Designing a nanobody against a bacterial anti-sigma factor antagonist

The surface this nanobody covers consists of the target's N-terminal tail, the strand that follows it, parts of the neighboring strand, and one face of a nearby helix. The strand offers backbone hydrogen bonds, while the helix offers both charges and nonpolar surface. All structures and binding effects here are computed, not measured.

Target sequence: MTKANLVIQSIREVTVVNFEDSSILDTLQIQTIGDALYDLVDNRNCRKLILDFSKVRFLSSSALGMLITLRKKAAAIKGELTICSMRDDLRKVFTISRLDKLFNFYKNEEEALNAFGVIGI

Starting nanobody: DVQLVESGGGLVNPGGSLRLSCAASGRTVSSYSMGWFRQAPGKEREFVVAIDSDGNKADAVSLEGRFTISRDNAKNTVYLQINSLRPEDTAVYYCASVKFNIRIRNWDPSYLDYWGQGTLVTVSS

This is the structural model for those sequences.
Amino acid sequence: MTKANLVIQSIREVTVVNFEDSSILDTLQIQTIGDALYDLVDNRNCRKLILDFSKVRFLSSSALGMLITLRKKAAAIKGELTICSMRDDLRKVFTISRLDKLFNFYKNEEEALNAFGVIGI
Amino acid sequence: DVQLVESGGGLVNPGGSLRLSCAASGRTVSSYSMGWFRQAPGKEREFVVAIDSDGNKADAVSLEGRFTISRDNAKNTVYLQINSLRPEDTAVYYCASVKFNIRIRNWDPSYLDYWGQGTLVTVSS
């Protein structure tokens, strides 16, 4: 059975997602992760999402496509998707692809939460 | 279709023990995160214990380890063992599960998709 390998939590109105796979490269894996994340937006109306990449070392172009789709879905319900704890080498993939302007990047979960107005927890 | 049916509730004396059952259909209990929650009169539903697909268990610290989750894969059933029952444990107890094979760090009821109808546990004074 294909597992998304996600840890999800709610901090006030913000949904924080931690990826537990170090590599997000496989097509089936990416589809499984995407379906779980899309459900948060499509069916649970999660408008404030933080994606924590602290454990992720490798992303494929298909994974970027999944993130773009997730961003579009969040925007459609007037929500926002943010990224935190992403390694510099992965950040460069976004820059080279000219996708860095589509996302807000933060150093860690605390800074991403602060950007959503969740301060002093 | 996923259905969860709790049973085993009833009236018990303080200090006693009780085992609740959650029979599942439409999915295999070993493949998804499963949790027990409770709701006392006039209170919000609160987390009790949970087990994920890897067998990792979590419990509410305030319950002092008196609540234990287990599962029987052959019967597709999850259990809640309650020990050293206290009057404040009086509540409707719910079995719940997630739609996707994911793990939940803080067991917020809002992330559970499937819920049973609940079983009442009453602890006499």

Numbering is sequential along each chain, not by an antibody scheme. CDR3 makes most of the starting interface, with binder Asn101, Arg103 and Arg105 pairing backbone to backbone with target Ala4, Leu6 and Ile8. Substitutions always refer to the binder, and each variant is compared with the template, meaning the best design so far.

All told, the K99N variant is predicted to bind the target more weakly. Binder Lys99 in CDR3 forms a salt bridge with Asp39 on the target helix. Asparagine is shorter and neutral, so it cannot supply that ion pair, which probably explains the loss, although the variant yields no reliable complex to inspect. The template stays.

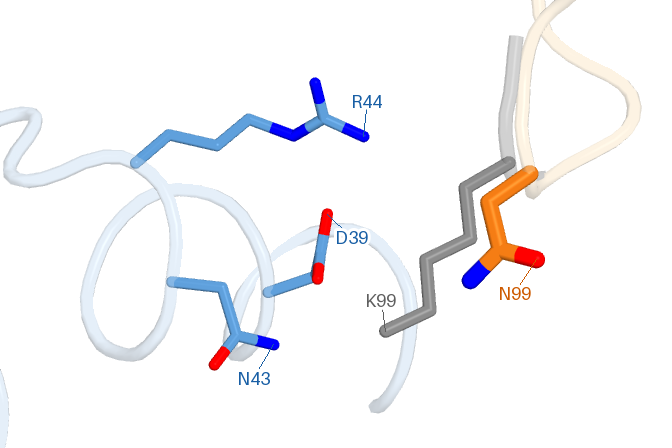
K99N near target Asp39, Asn43 and Arg44, with the old side chain gray, the new one orange and target residues blue. Only one of the repeated predictions is pictured each time, with dashes for its possible hydrogen bonds; only those that persist from model to model count as bonds in the text.

Applied to the template, F100L+R103E+Y111F disfavors binding in the model. In CDR3, Phe100 lies against target Asp35, Ala36 and Asp39, Arg103 pairs with target Glu20, and Tyr111 covers target Ile8 to Ser10. Glutamate at 103 could turn an attraction into a repulsion, but with three substitutions and an uncertain placement, none can be singled out. None is kept.

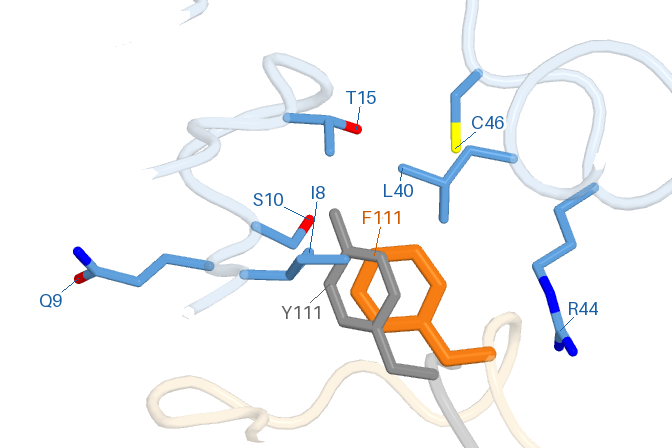
Y111F with target Ile8, Gln9, Ser10, Thr15, Leu40, Arg44 and Cys46.

When S53A+F100L is assessed, the variant is expected to bind less strongly than the template. Alanine removes the CDR2 hydroxyl that hydrogen bonds to target Lys3, and leucine replaces the ring that rests on the helix. Either could matter, and the model gives no dependable arrangement to separate them. The template is unchanged.

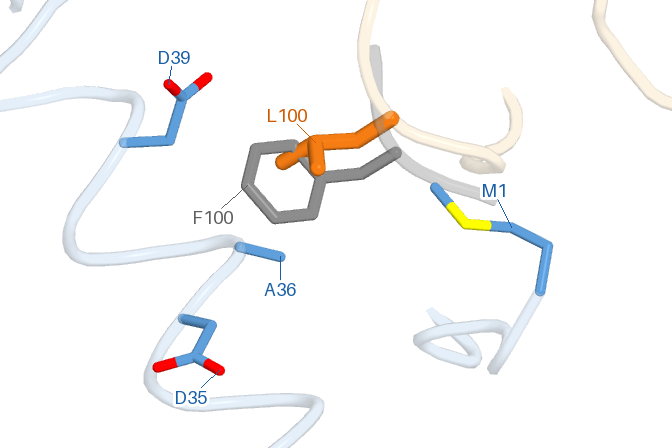
F100L with target Met1, Asp35, Ala36 and Asp39.

If Y111F alone is engineered into this binder, the target should find it a tighter partner, according to the prediction. Tyr111 hydrogen bonds to target Thr15 and the backbone of Gln9. Phenylalanine gives up those bonds but keeps the packing on Ile8, Gln9 and Ser10, extends it to Thr15 and Leu40, and gains a backbone hydrogen bond to target Arg44. This partly hydrophobic site seems to suit a bare ring better than one carrying a hydroxyl. Y111F joins the template.

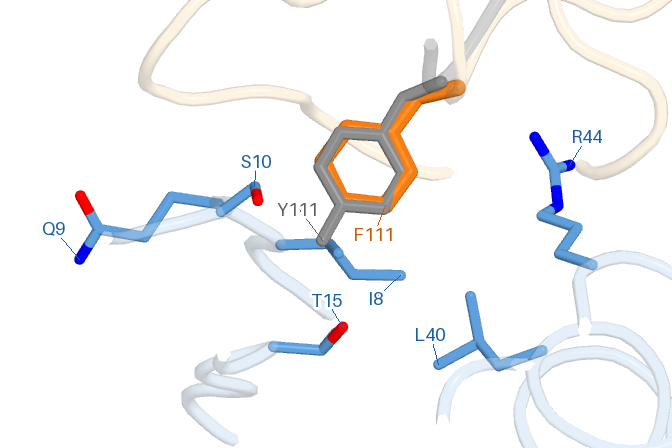
Y111F with target Ile8, Gln9, Ser10, Thr15, Leu40 and Arg44.

Overall, D54V+F100L+D108H is computed to bind much more weakly. It removes the salt bridge from CDR2 Asp54 to target Lys3, the aromatic ring at 100, and a CDR3 aspartate that only grazes target Ser10. No trustworthy complex emerges, so the damage cannot be apportioned, and all three are dropped.

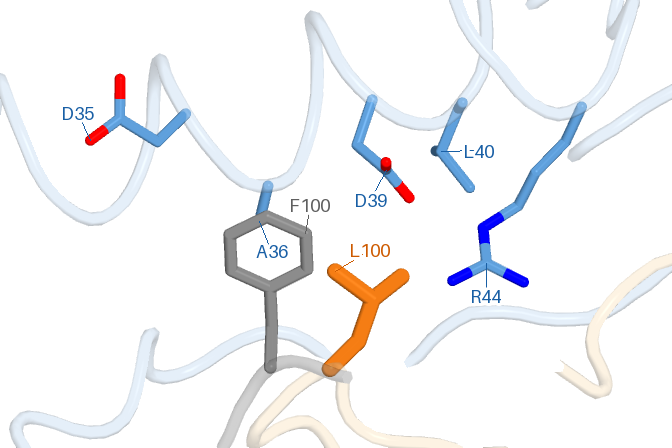
F100L with target Asp35, Ala36, Asp39, Leu40 and Arg44.

On the same template, S53D+L112I is roughly neutral for predicted binding. Binder Ser53 now only brushes target Lys3, whereas Asp53 packs against it and forms a salt bridge. CDR3 position 112 stays marginal to target Arg44 with either side chain. Meanwhile, Arg103 loses its salt bridge to target Glu20 and Phe111 loses contact with Leu40, so gains and losses may cancel. Neither substitution is retained.

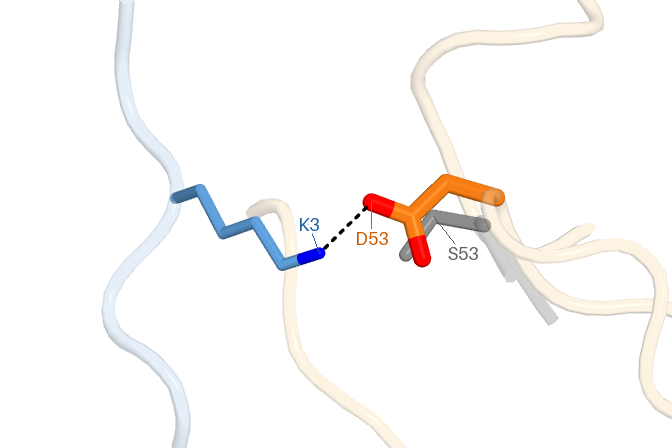
S53D beside target Lys3.

Assessed for binding, D52E+I102V is predicted to hold the target far more strongly than the template. In CDR2, Asp52 has no lasting target contact, and the longer glutamate just reaches Lys3. In CDR3, valine packs on target Leu6 and Ile8 as isoleucine does, while binder Asn106 loses its contacts with Gln9 and Ser10. A smaller beta-branched residue might settle more easily against the strand, but the contacts do not explain so large a gain, and neither substitution is isolated. Both are carried forward.

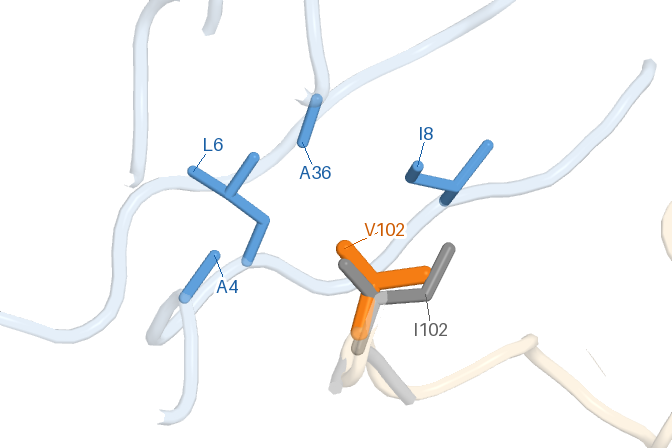
I102V with target Ala4, Leu6, Ile8 and Ala36.

With F100L+N101G+D108H built in, the target is expected to find the binder a much looser partner. Alongside the changes at 100 and 108, this removes the Asn101 side chain that packs on target Lys3. Glycine can still make the backbone bond to Ala4 in principle, but may make CDR3 too flexible. That remains conjecture without a well-defined complex. The template stands.

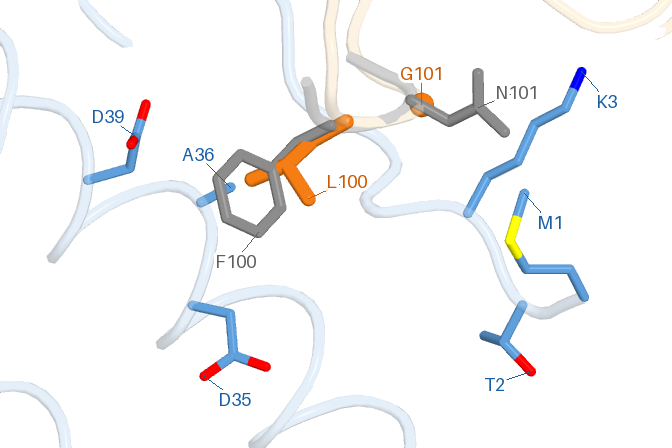
F100L and N101G with target Met1, Thr2, Lys3, Asp35, Ala36 and Asp39.

Taken alone, D108H is also predicted to bind far more weakly. Asp108 merely skims target Ser10, and histidine makes no persistent contact. Elsewhere, Asn106 regains target Gln9 and Ser10, but the Asp54 bridge to Lys3 and the Phe111 packing on Arg44 disappear. Such a large effect from a peripheral residue suggests an indirect role, perhaps in shaping CDR3. Asp108 stays.

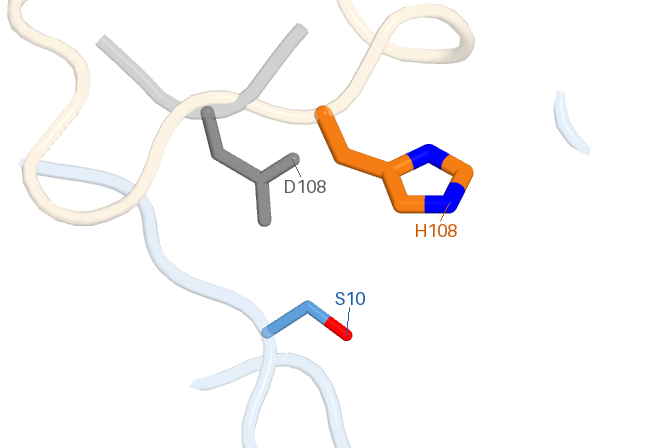
D108H beside target Ser10.

Applied by itself, F100L disfavors modelled binding. Phenylalanine spans target Asp35, Ala36 and Asp39, while leucine shifts along the helix to Asp39, Leu40 and Arg44. Binder Asn101 gains contacts with the target's tail, but the salt bridges from Lys99 to Asp39 and from Arg103 to Glu20 are lost, as is the Ser110 backbone bond to Arg44. The broad, flat ring appears to seat the loop in a way leucine cannot, and it is kept.

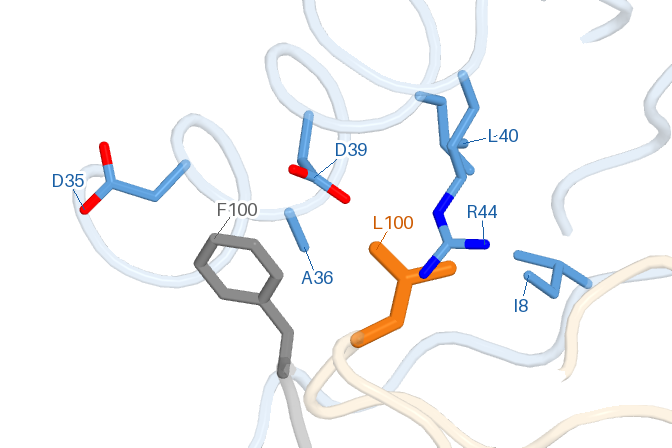
F100L with target Ile8, Asp35, Ala36, Asp39, Leu40 and Arg44.

For N101L+D108S+F111N, computed binding is much weaker than the template's. Leucine puts a nonpolar group beside target Lys3, serine removes the charge at 108, and asparagine replaces the ring wedged between the target's strands and helix. Each is a plausible liability, but the model cannot place this variant with any certainty. It is discarded.

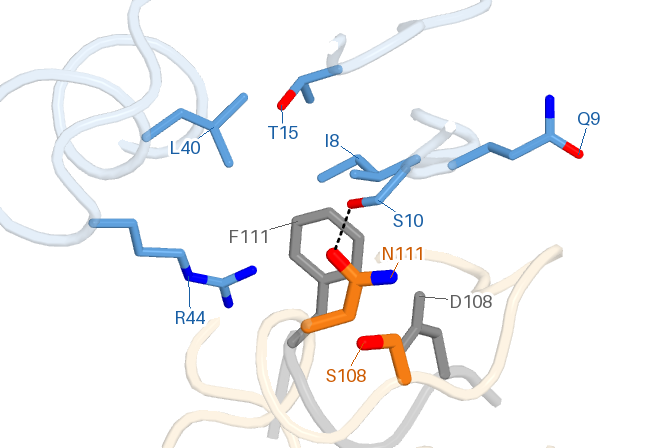
F111N and D108S with target Ile8, Gln9, Ser10, Thr15, Leu40 and Arg44.

If F100L+N101G is introduced, the predicted partnership becomes far looser. Leu100 now packs only on target Ala36. Gly101 makes just fleeting contact with Lys3 and Ala4, the backbone bond to Ala4 is gone, and binder Asp54 loses Lys3 too. The drop exceeds that of F100L alone, suggesting that Asn101 helps secure the target's tail. The template remains.

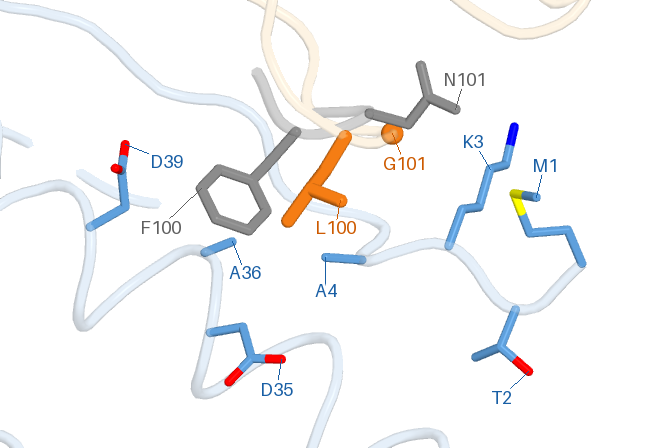
F100L and N101G with target Met1, Thr2, Lys3, Ala4, Asp35, Ala36 and Asp39.

All told, S31D+M34T+D108G is expected to bind much more weakly. CDR1 Ser31 loses its faint contact with target Met1, as does position 108 with Ser10, and CDR1 position 34 is off the interface either way. Binder Tyr32 also stops packing on Met1. These small changes hardly account for the result, though it fits a need for aspartate at 108. Nothing is carried forward.

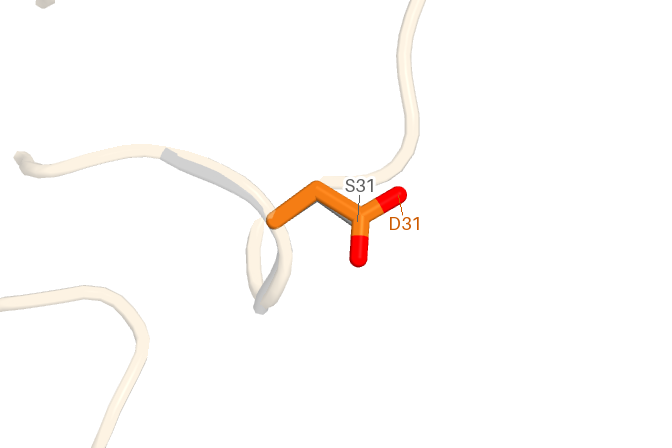
S31D, with the old binder overlaid on the new pose and no target residue near enough to draw.

Added to the template, S33P+E52D+K57T favors predicted binding. Neither CDR1 position 33 nor CDR2 position 57 holds a target contact before or after, and restoring Asp52 gives up only a slight touch on Lys3. Contacts offer no explanation, though proline might stiffen CDR1. This becomes the template, so Glu52 is evidently dispensable in this setting.

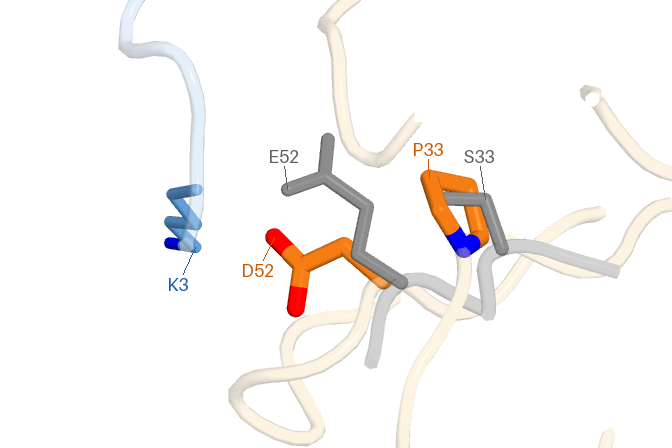
E52D and S33P with target Lys3.

Assessed on this new template, D108H is computed to bind far less strongly. Histidine packs on target Ser10, which aspartate only grazes, Asn106 recovers Gln9 and Ser10, and Phe111 gains a backbone bond to Arg44. The added contacts leave the loss unexplained, again pointing to an indirect job for Asp108, which is retained.

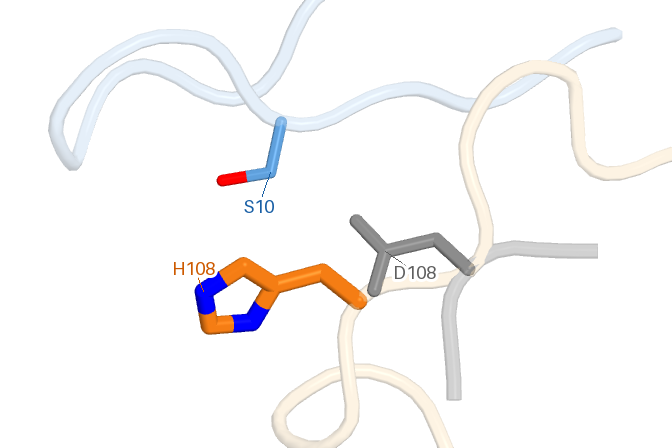
D108H with target Ser10.

If D54N is engineered in, the target is predicted to find the binder a looser partner. Asp54 forms a salt bridge with target Lys3, whereas asparagine scarcely reaches it. The two side chains are nearly the same size, so the negative charge is probably what counts. The template keeps Asp54.

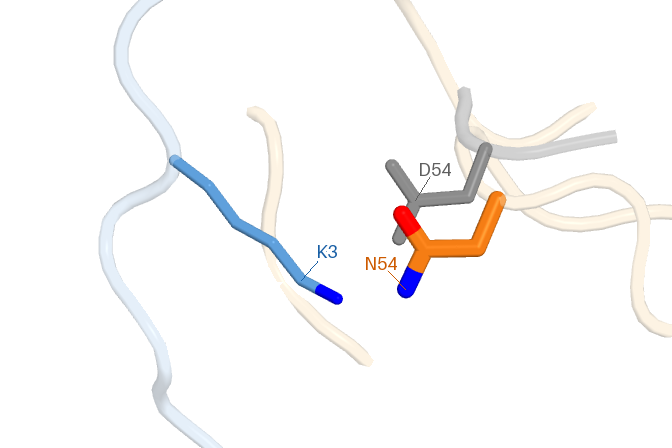
D54N beside target Lys3.

The best design overall is the starting nanobody with S33P+K57T+I102V+Y111F. It is predicted to bind far better than the start, with a confidently modelled interface.

Final sequence: DVQLVESGGGLVNPGGSLRLSCAASGRTVSSYPMGWFRQAPGKEREFVVAIDSDGNTADAVSLEGRFTISRDNAKNTVYLQINSLRPEDTAVYYCASVKFNVRIRNWDPSFLDYWGQGTLVTVSS

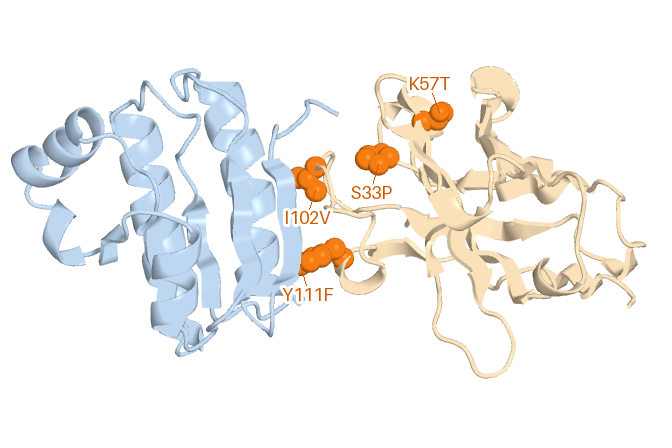
The final complex, with the target pale blue, the binder pale orange, and side chains that differ from the start as orange spheres.

For this target, the predictions favor a CDR3 that pairs through binder Asn101, Arg103 and Arg105 with the backbone of target Ala4, Leu6 and Ile8. They favor phenylalanine at 100 against the helix and a hydroxyl-free ring at 111 over target Ile8 to Ser10 and Thr15. A compact hydrophobe at 102 suits target Leu6 and Ile8, though valine is never tested alone, and neither are Pro33 and Thr57. Around this core, the favored design matches charges: binder Asp54 with target Lys3, Lys99 with Asp39, Arg103 with Glu20, and Asp113 with Arg44, with the first two supported by single substitutions. The predictions argue against neutralizing 54 or 99, leucine at 100, glycine at 101, and replacing Asp108, however little that residue touches the target.